Reshaping a helical minibinder against a bacterial sigma factor

A tryptophan, with its broad, flat indole ring, marked one end of the target site, sharing a helix with a phenylalanine, a tyrosine and several arginines. A neighbouring helix contributed a pair of leucines. The target was a sigma factor from Micromonosporaceae, and the binder was a 78-residue minibinder that met it with two helices. All structures and outcomes described here were predicted by modelling, and none was checked by experiment.

Target sequence: MTDRYPAPPEGFADFVTARSAALLRSAWLLTGDAGRAEDLLQTVLAGAWRRWSTVVAAGHPEAYLRRALFTTYVSWWRRPVAGRVPGRHATGGHRTR

Starting binder sequence: DRERRAFLARFLARLERVREQLEEIMERMAEVLFAEEDEDDEAARERRREVQEAYRAAHKMALKVNAMIDIVERLLRQ

Backbone model:
Amino acid sequence: MTDRYPAPPEGFADFVTARSAALLRSAWLLTGDAGRAEDLLQTVLAGAWRRWSTVVAAGHPEAYLRRALFTTYVSWWRRPVAGRVPGRHATGGHRTR
Amino acid sequence: DRERRAFLARFLARLERVREQLEEIMERMAEVLFAEEDEDDEAARERRREVQEAYRAAHKMALKVNAMIDIVERLLRQ
Repeated sequence: MTDRYPAPPEGFADFVTARSAALLRSAWLLTGDAGRAEDLLQTVLAGAWRRWSTVVAAGHPEAYLRRALFTTYVSWWRRPVAGRVPGRHATGGHRTR
Repeated sequence: DRERRAFLARFLARLERVREQLEEIMERMAEVLFAEEDEDDEAARERRREVQEAYRAAHKMALKVNAMIDIVERLLRQ
């Protein structure tokens, strides 16, 4: 029998149990919408799960997660229609006229 | 036409800078709101409400600026 399921990161489940309500309130303050707040928190926690040892090693996991809530939410409203060329919106290579 | 496109490109850059400034201000306000303070002082709670109102106003403006950016980007593609 092989262990093919990823093990949860050590301490992650306990941290989420202890802090998720406060983090959800932080997401609610940012978004103003309960559904978006839940989606935002889920996205950020999924990313933190993959990086939990790094987050803990930095020494401030809650501050890290709150910053990630903000930066992720900003990326959501900056995400334009696919196909935009960042930083090159007026010059070279584009059709003129 | 070259002048029109140059104007639109400069306008877009200005809008993007305004959006960045709004995002910076919103981040500072969010940090104030995230701080857990044991505040029994009603004046402190009122200041906190004022910061939350300012955050929501800036958030609404950032969404409007982003909508304007979308419009200008579409004009540049024409």

At the start, the binder's first helix laid Glu23, Met26 and Glu27 across the patch formed by target Phe70, Val74 and Trp77, and set Phe34 against target Ser26, Leu30 and Arg66. From the second helix, Tyr55 met target Leu30, while His59, Leu63 and Asn66 gathered around target Trp77. Each round made replacements in the binder and was compared with the baseline, the best design up to that point.

Round 1 combined Phe34→Asn in the first helix with Arg56→Met in the second, and computed binding went down sharply. Phe34 had rested on target Ser26, Leu30 and Arg66, whereas Arg56 had no steady partner. The variant could not be placed reliably on the target. Exchanging a large ring for a small polar amide was the likelier cause, although the replacements were not tested separately.

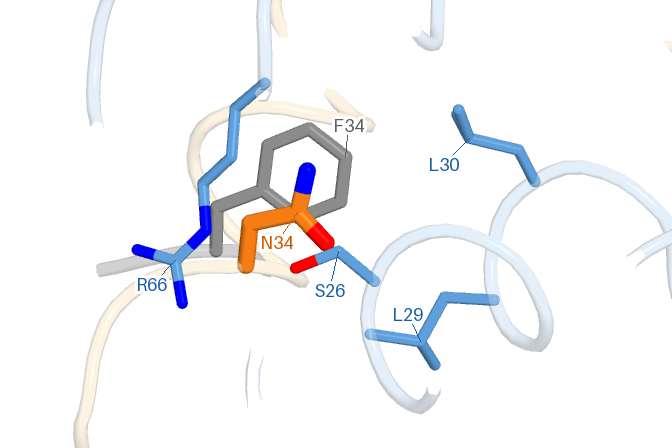
Phe34→Asn, laid onto the earlier pose near target Ser26, Leu29, Leu30 and Arg66, with the old side chain gray, the new one orange and target residues blue. In every panel, a dashed line is a polar contact in that particular model; the text counts only contacts that most of the models share.

Round 2 paired Arg5→Phe with Phe34→Asp, both in the first helix, and was predicted to impair binding severely. Arg5 had made no lasting contact, and again no dependable pose emerged. Aspartate might seem a match for target Arg66, but it cannot cover a leucine as a ring does, which suggested that position 34 needed nonpolar bulk. The starting design remained the baseline.

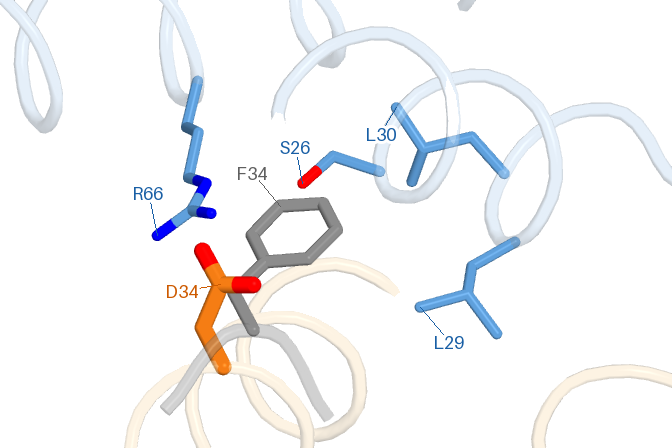
Phe34→Asp, laid onto the earlier pose near target Ser26, Leu29, Leu30 and Arg66.

Round 3 made Glu23→Val in the first helix, and the predicted effect was positive. Glutamate had lain on target Val74 and Trp77, with a hydrogen bond to Trp77 and a salt bridge to Arg78. Valine gave up those polar links but reached Phe70 as well. The pose shifted, bringing binder His59 against target Thr31 and binder Ala62 against Trp77. This oily patch apparently suited a compact hydrocarbon better than a charge, and Val23 entered the baseline.

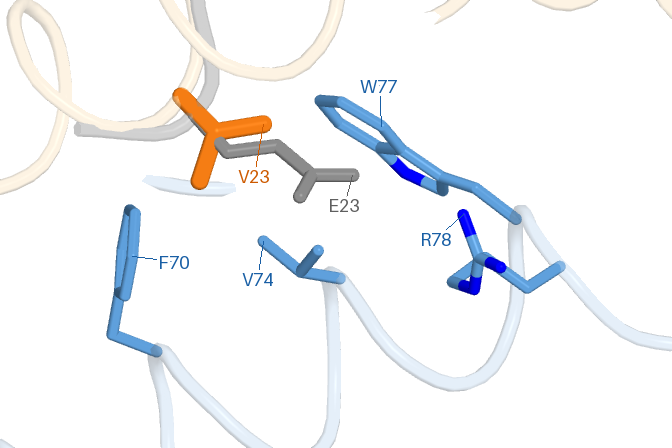
Glu23→Val beside target Phe70, Val74, Trp77 and Arg78.

Round 4 tried Glu31→Tyr, also in the first helix, and computed binding was essentially unchanged. Glutamate had only grazed target Arg67, while tyrosine lay against it and formed a hydrogen bond. Binder Arg56 also bonded to the backbone of target Leu29. Such bonds compete with water, which may explain why they brought no net benefit. Glu31 stayed.

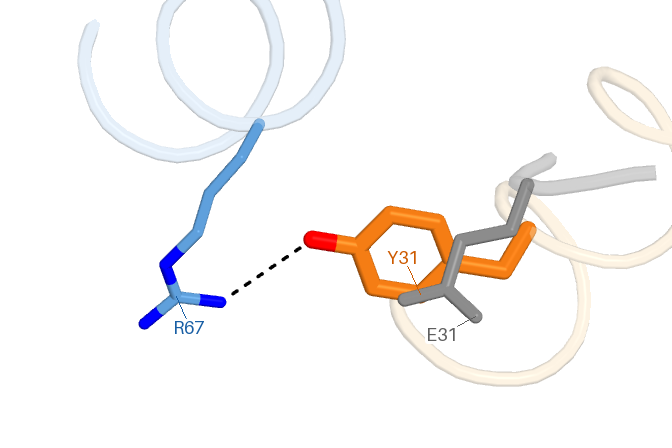
Glu31→Tyr beside target Arg67.

In round 5, Ala30→Ile in the first helix was predicted to be tolerated, without any gain. Alanine had scarcely reached target Leu30, whereas isoleucine touched Leu29, Leu30 and Phe70. However, binder Met26 lost its contact with Phe70, so the larger side chain may simply have traded one interaction for another. It was not kept.

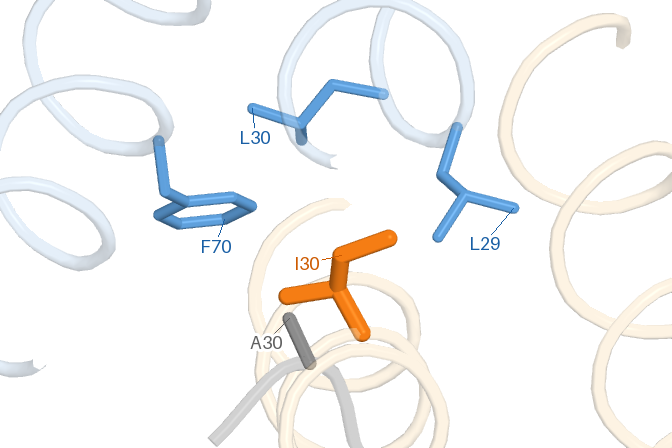
Ala30→Ile among target Leu29, Leu30 and Phe70.

Round 6 brought Phe34→Trp and Glu37→Gln to the end of the first helix, and the pair was predicted to improve binding. Tryptophan preserved the packing on target Ser26, Leu30 and Arg66 and added a hydrogen bond to the Ser26 backbone, something a phenyl ring cannot offer. Glu37 had sat near the similarly charged target Glu62; neutral glutamine instead bonded to Ser26 and the backbone of Ala22. The pose moved, and binder His59 left target Thr31. Either replacement could have supplied the gain, and both joined the baseline.

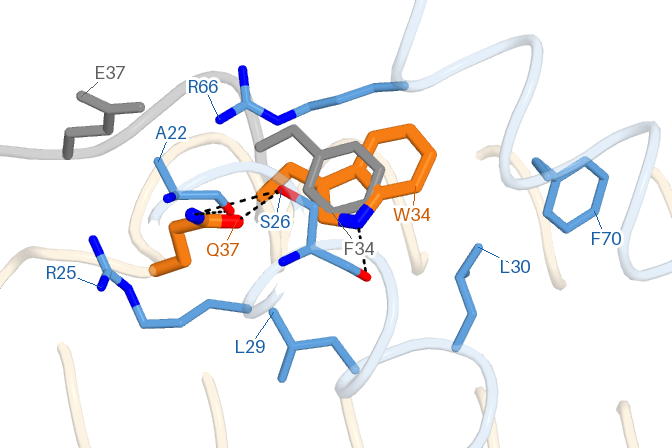
Phe34→Trp and Glu37→Gln near target Ala22, Arg25, Ser26, Leu29, Leu30, Arg66 and Phe70.

Round 7 introduced Glu73→Arg late in the second helix, and the predicted effect was neutral. Neither side chain held a contact with the target, so the charge reversal presumably had little to act on. The baseline was unchanged.

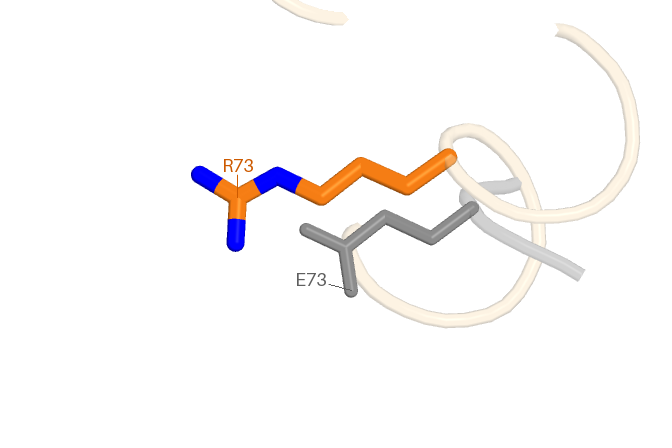
Glu73→Arg, with no target residue near enough to be drawn.

With Gln52→His in the second helix, round 8 ranked lower. Glutamine had only brushed target Leu29, while histidine packed against it and bonded to its backbone. These added contacts did not explain the decline, and Gln52 was retained.

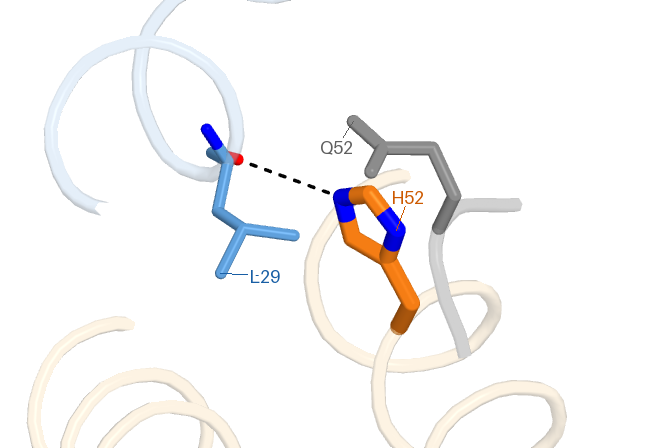
Gln52→His beside target Leu29.

Round 9 joined Ala30→Met and Glu31→Asp in the first helix, and computed binding went down. Methionine settled on target Leu29 and Leu30, where alanine had lightly touched Leu30 and Phe70. Aspartate kept the salt bridge that Glu31 by now made with target Arg67, and binder His59 gained contact with target Trp77. No contact clearly accounted for the loss, though aspartate is generally a poorer helix former than glutamate. Both were discarded.

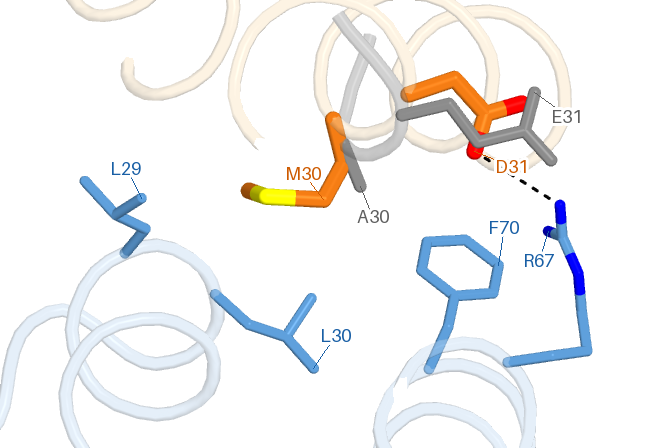
Ala30→Met and Glu31→Asp near target Leu29, Leu30, Arg67 and Phe70.

Round 10 combined Arg19→Glu, Glu27→Gln and Glu31→Lys in the first helix with His59→Ala in the second, a set predicted to be highly damaging. In the baseline, Arg19 lay against target Arg78, Glu27 against Phe70, Glu31 paired with Arg67, and His59 packed on and bonded to Tyr73. The variant had no trustworthy pose. Losing the histidine ring, or offering lysine to an arginine, could each have hurt, but blame could not be assigned. None was kept.

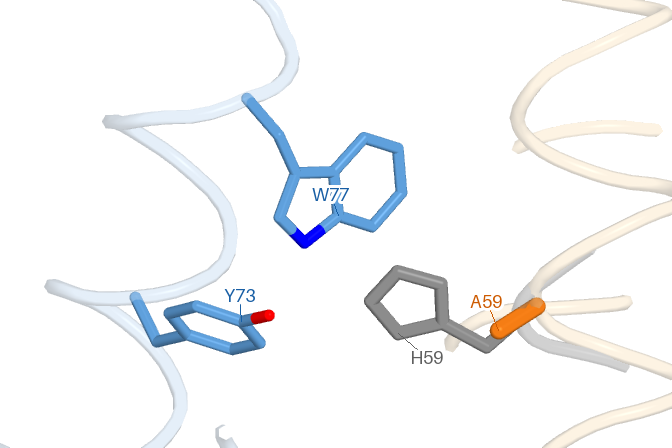
His59→Ala, laid onto the earlier pose near target Tyr73 and Trp77.

Round 11 made Val23→Phe, Trp34→Asp and Gln37→Leu in the first helix and Asn66→Trp in the second, and it ranked far lower. No convincing complex was predicted, and the set was dropped. It had disturbed both ends of the interface: Val23 and Asn66 at target Trp77, and Trp34 and Gln37 at target Ser26. Aspartate at position 34 echoed round 2, but the bulky rings might also have crowded Trp77, and leucine could not make glutamine's hydrogen bonds.

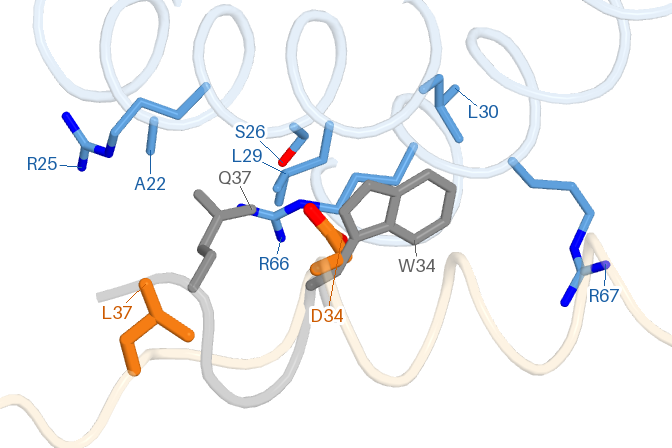
Trp34→Asp and Gln37→Leu, laid onto the earlier pose near target Ala22, Arg25, Ser26, Leu29, Leu30, Arg66 and Arg67.

In round 12, Leu33→Val in the first helix was predicted to impair binding. Leucine had barely reached target Leu29; valine packed on it, as now did binder Trp34, Gln52 and Tyr55. The contacts offered no reason for the drop, but valine's branching close to the backbone may have suited the helix less well. Leu33 stayed.

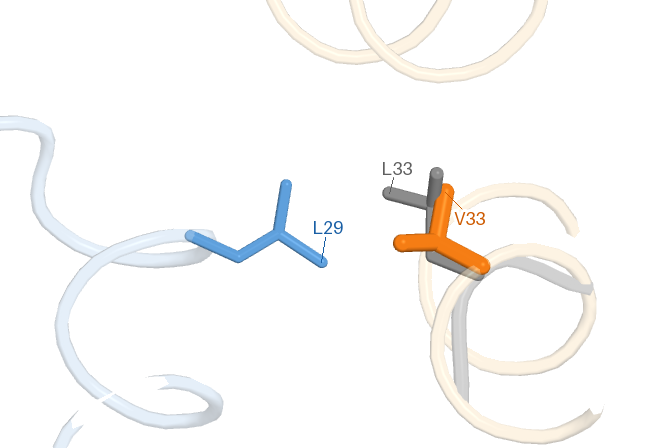
Leu33→Val beside target Leu29, with the old binder laid onto the new pose.

Round 13 placed Arg48→Phe in the second helix, and computed binding held about level. Arginine had no steady partner, whereas phenylalanine lay on target Leu29. Binder Gln37 also moved against Leu29 but lost its bond to the target Ala22 backbone. Gain and loss may have cancelled, and the baseline stood.

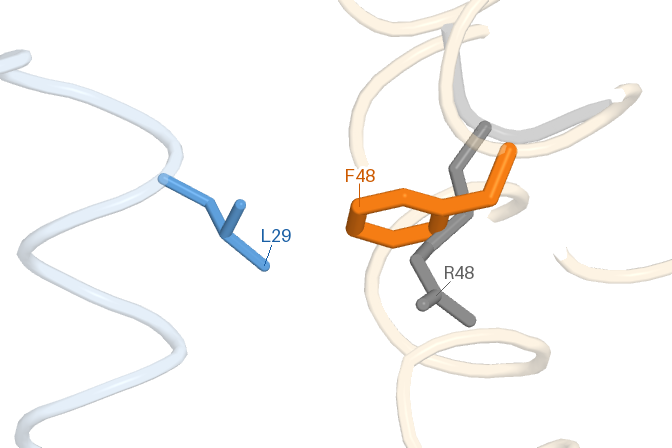
Arg48→Phe beside target Leu29.

Round 14 paired Arg19→Tyr in the first helix with Ala62→Arg in the second, and the predicted effect was strongly negative. Tyrosine removed the like-charge pairing with target Arg78 but only skimmed that residue and Val74. Alanine had fitted against target Trp77, while arginine hardly touched it. Binder Val23 and Met26 both lost Trp77, and His59 gained it but lost its bond to target Tyr73. A long side chain at position 62 plausibly pried this cluster apart, though Tyr19 may have contributed. Neither was adopted.

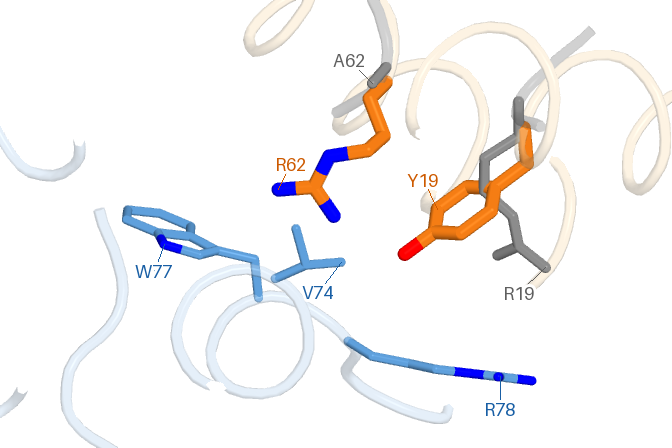
Arg19→Tyr and Ala62→Arg near target Val74, Trp77 and Arg78.

Round 15 combined Glu27→Val, Leu33→Pro and Gln37→Arg in the first helix with Ala62→Leu in the second, and computed binding fell steeply. The original residues had touched target Phe70, Leu29, Ser26 and Trp77, respectively, but the variant found no reliable pose. Proline disrupts helices, arginine brought positive charge near target Arg25, and leucine again enlarged position 62. Any of these might have been responsible, and the baseline was retained.

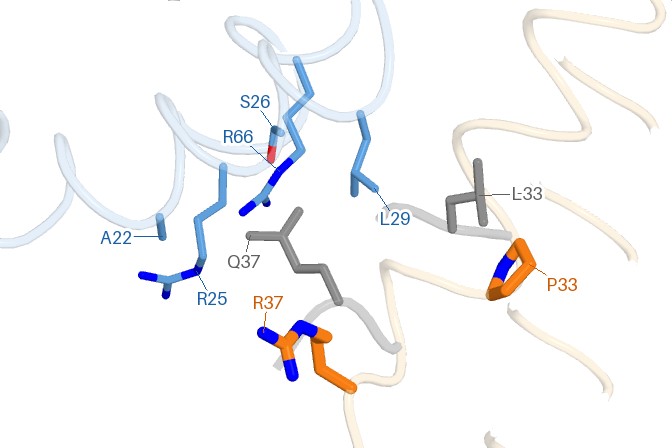
Gln37→Arg and Leu33→Pro, laid onto the earlier pose near target Ala22, Arg25, Ser26, Leu29 and Arg66.

Round 16 made Glu27→Lys in the first helix and Gln52→Ala, Leu63→Gln and Asp70→Glu in the second, and it ranked lower. Lysine still packed on target Phe70 but sat near the positive Arg67. Ala52 lost a faint contact with target Leu29, and Glu70 gained one with target Arg79. Gln63 merely grazed target Trp77, where leucine had packed, so thinner nonpolar cover of that ring was a reasonable suspect. All were set aside.

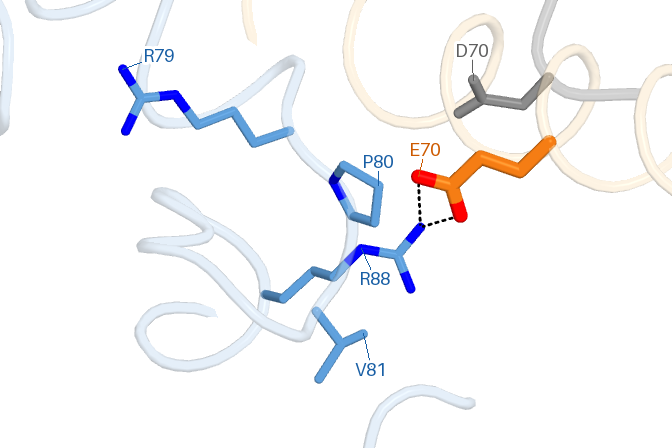
Asp70→Glu near target Arg79, Pro80, Val81 and Arg88.

Round 17 brought together Glu20→Asp, Ile25→Glu and Glu27→Arg in the first helix and Arg48→Phe in the second, and the combination was predicted to be advantageous. Positions 20 and 25 had no steady target contact before or after. Arginine, like glutamate, lay on target Phe70, where its flat, charged tip could suit an aromatic ring. Phe48 covered target Leu29, and binder His59 gained Trp77. Binder Gln37 also met Leu29, giving up its bonds to Ala22 and Ser26. Phe48 alone had been neutral, so the gain presumably required at least one of the other replacements. All were carried forward.

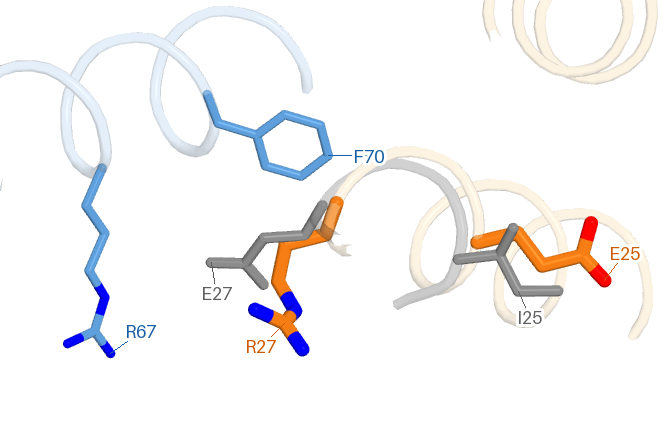
Glu27→Arg and Ile25→Glu near target Arg67 and Phe70.

This design was the best overall and ranked far above the start, with a confidently predicted interface. It carried Asp20, Val23, Glu25, Arg27, Trp34, Gln37 and Phe48. In its model, Gln37 and the loop residue Asp38 both engaged target Arg25.

Final binder sequence: DRERRAFLARFLARLERVRDQLVEEMRRMAEVLWAEQDEDDEAARERFREVQEAYRAAHKMALKVNAMIDIVERLLRQ

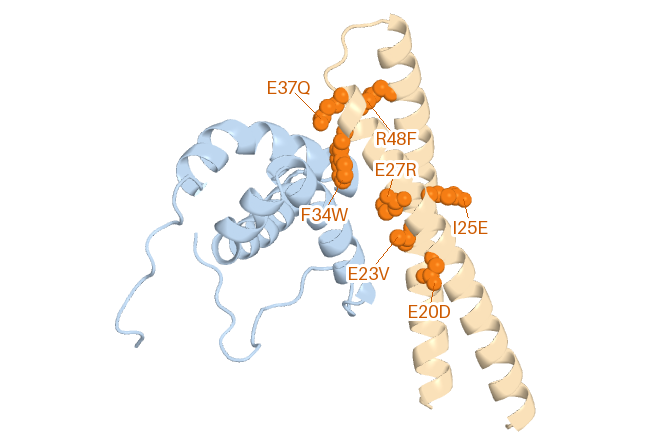
The final complex, with the target pale blue, the binder pale orange and side chains that differ from the start as orange spheres.

For this target, the predictions favored close, largely nonpolar cover of Phe70, Val74 and Trp77. On the binder, that meant a compact hydrophobic residue at 23, methionine at 26, a small residue at 62 and leucine at 63, with His59 and Asn66 supplying hydrogen bonds to target Tyr73 and the Trp77 backbone. At the other end they favored a large aromatic at 34 against target Ser26, Leu30 and Arg66, supported by Tyr55 and a neutral polar residue at 37. Only the valine at 23 was shown to help on its own.

The predictions disfavored designs with a small polar residue at 34, a larger one at 62 or proline at 33, although each came with other replacements. Valine at 33 and histidine at 52 ranked lower by themselves. Extra contact with target Leu29 or Arg67 was not enough to raise computed binding, so the models favored preserving the fit at both ends of the site over simply adding contacts.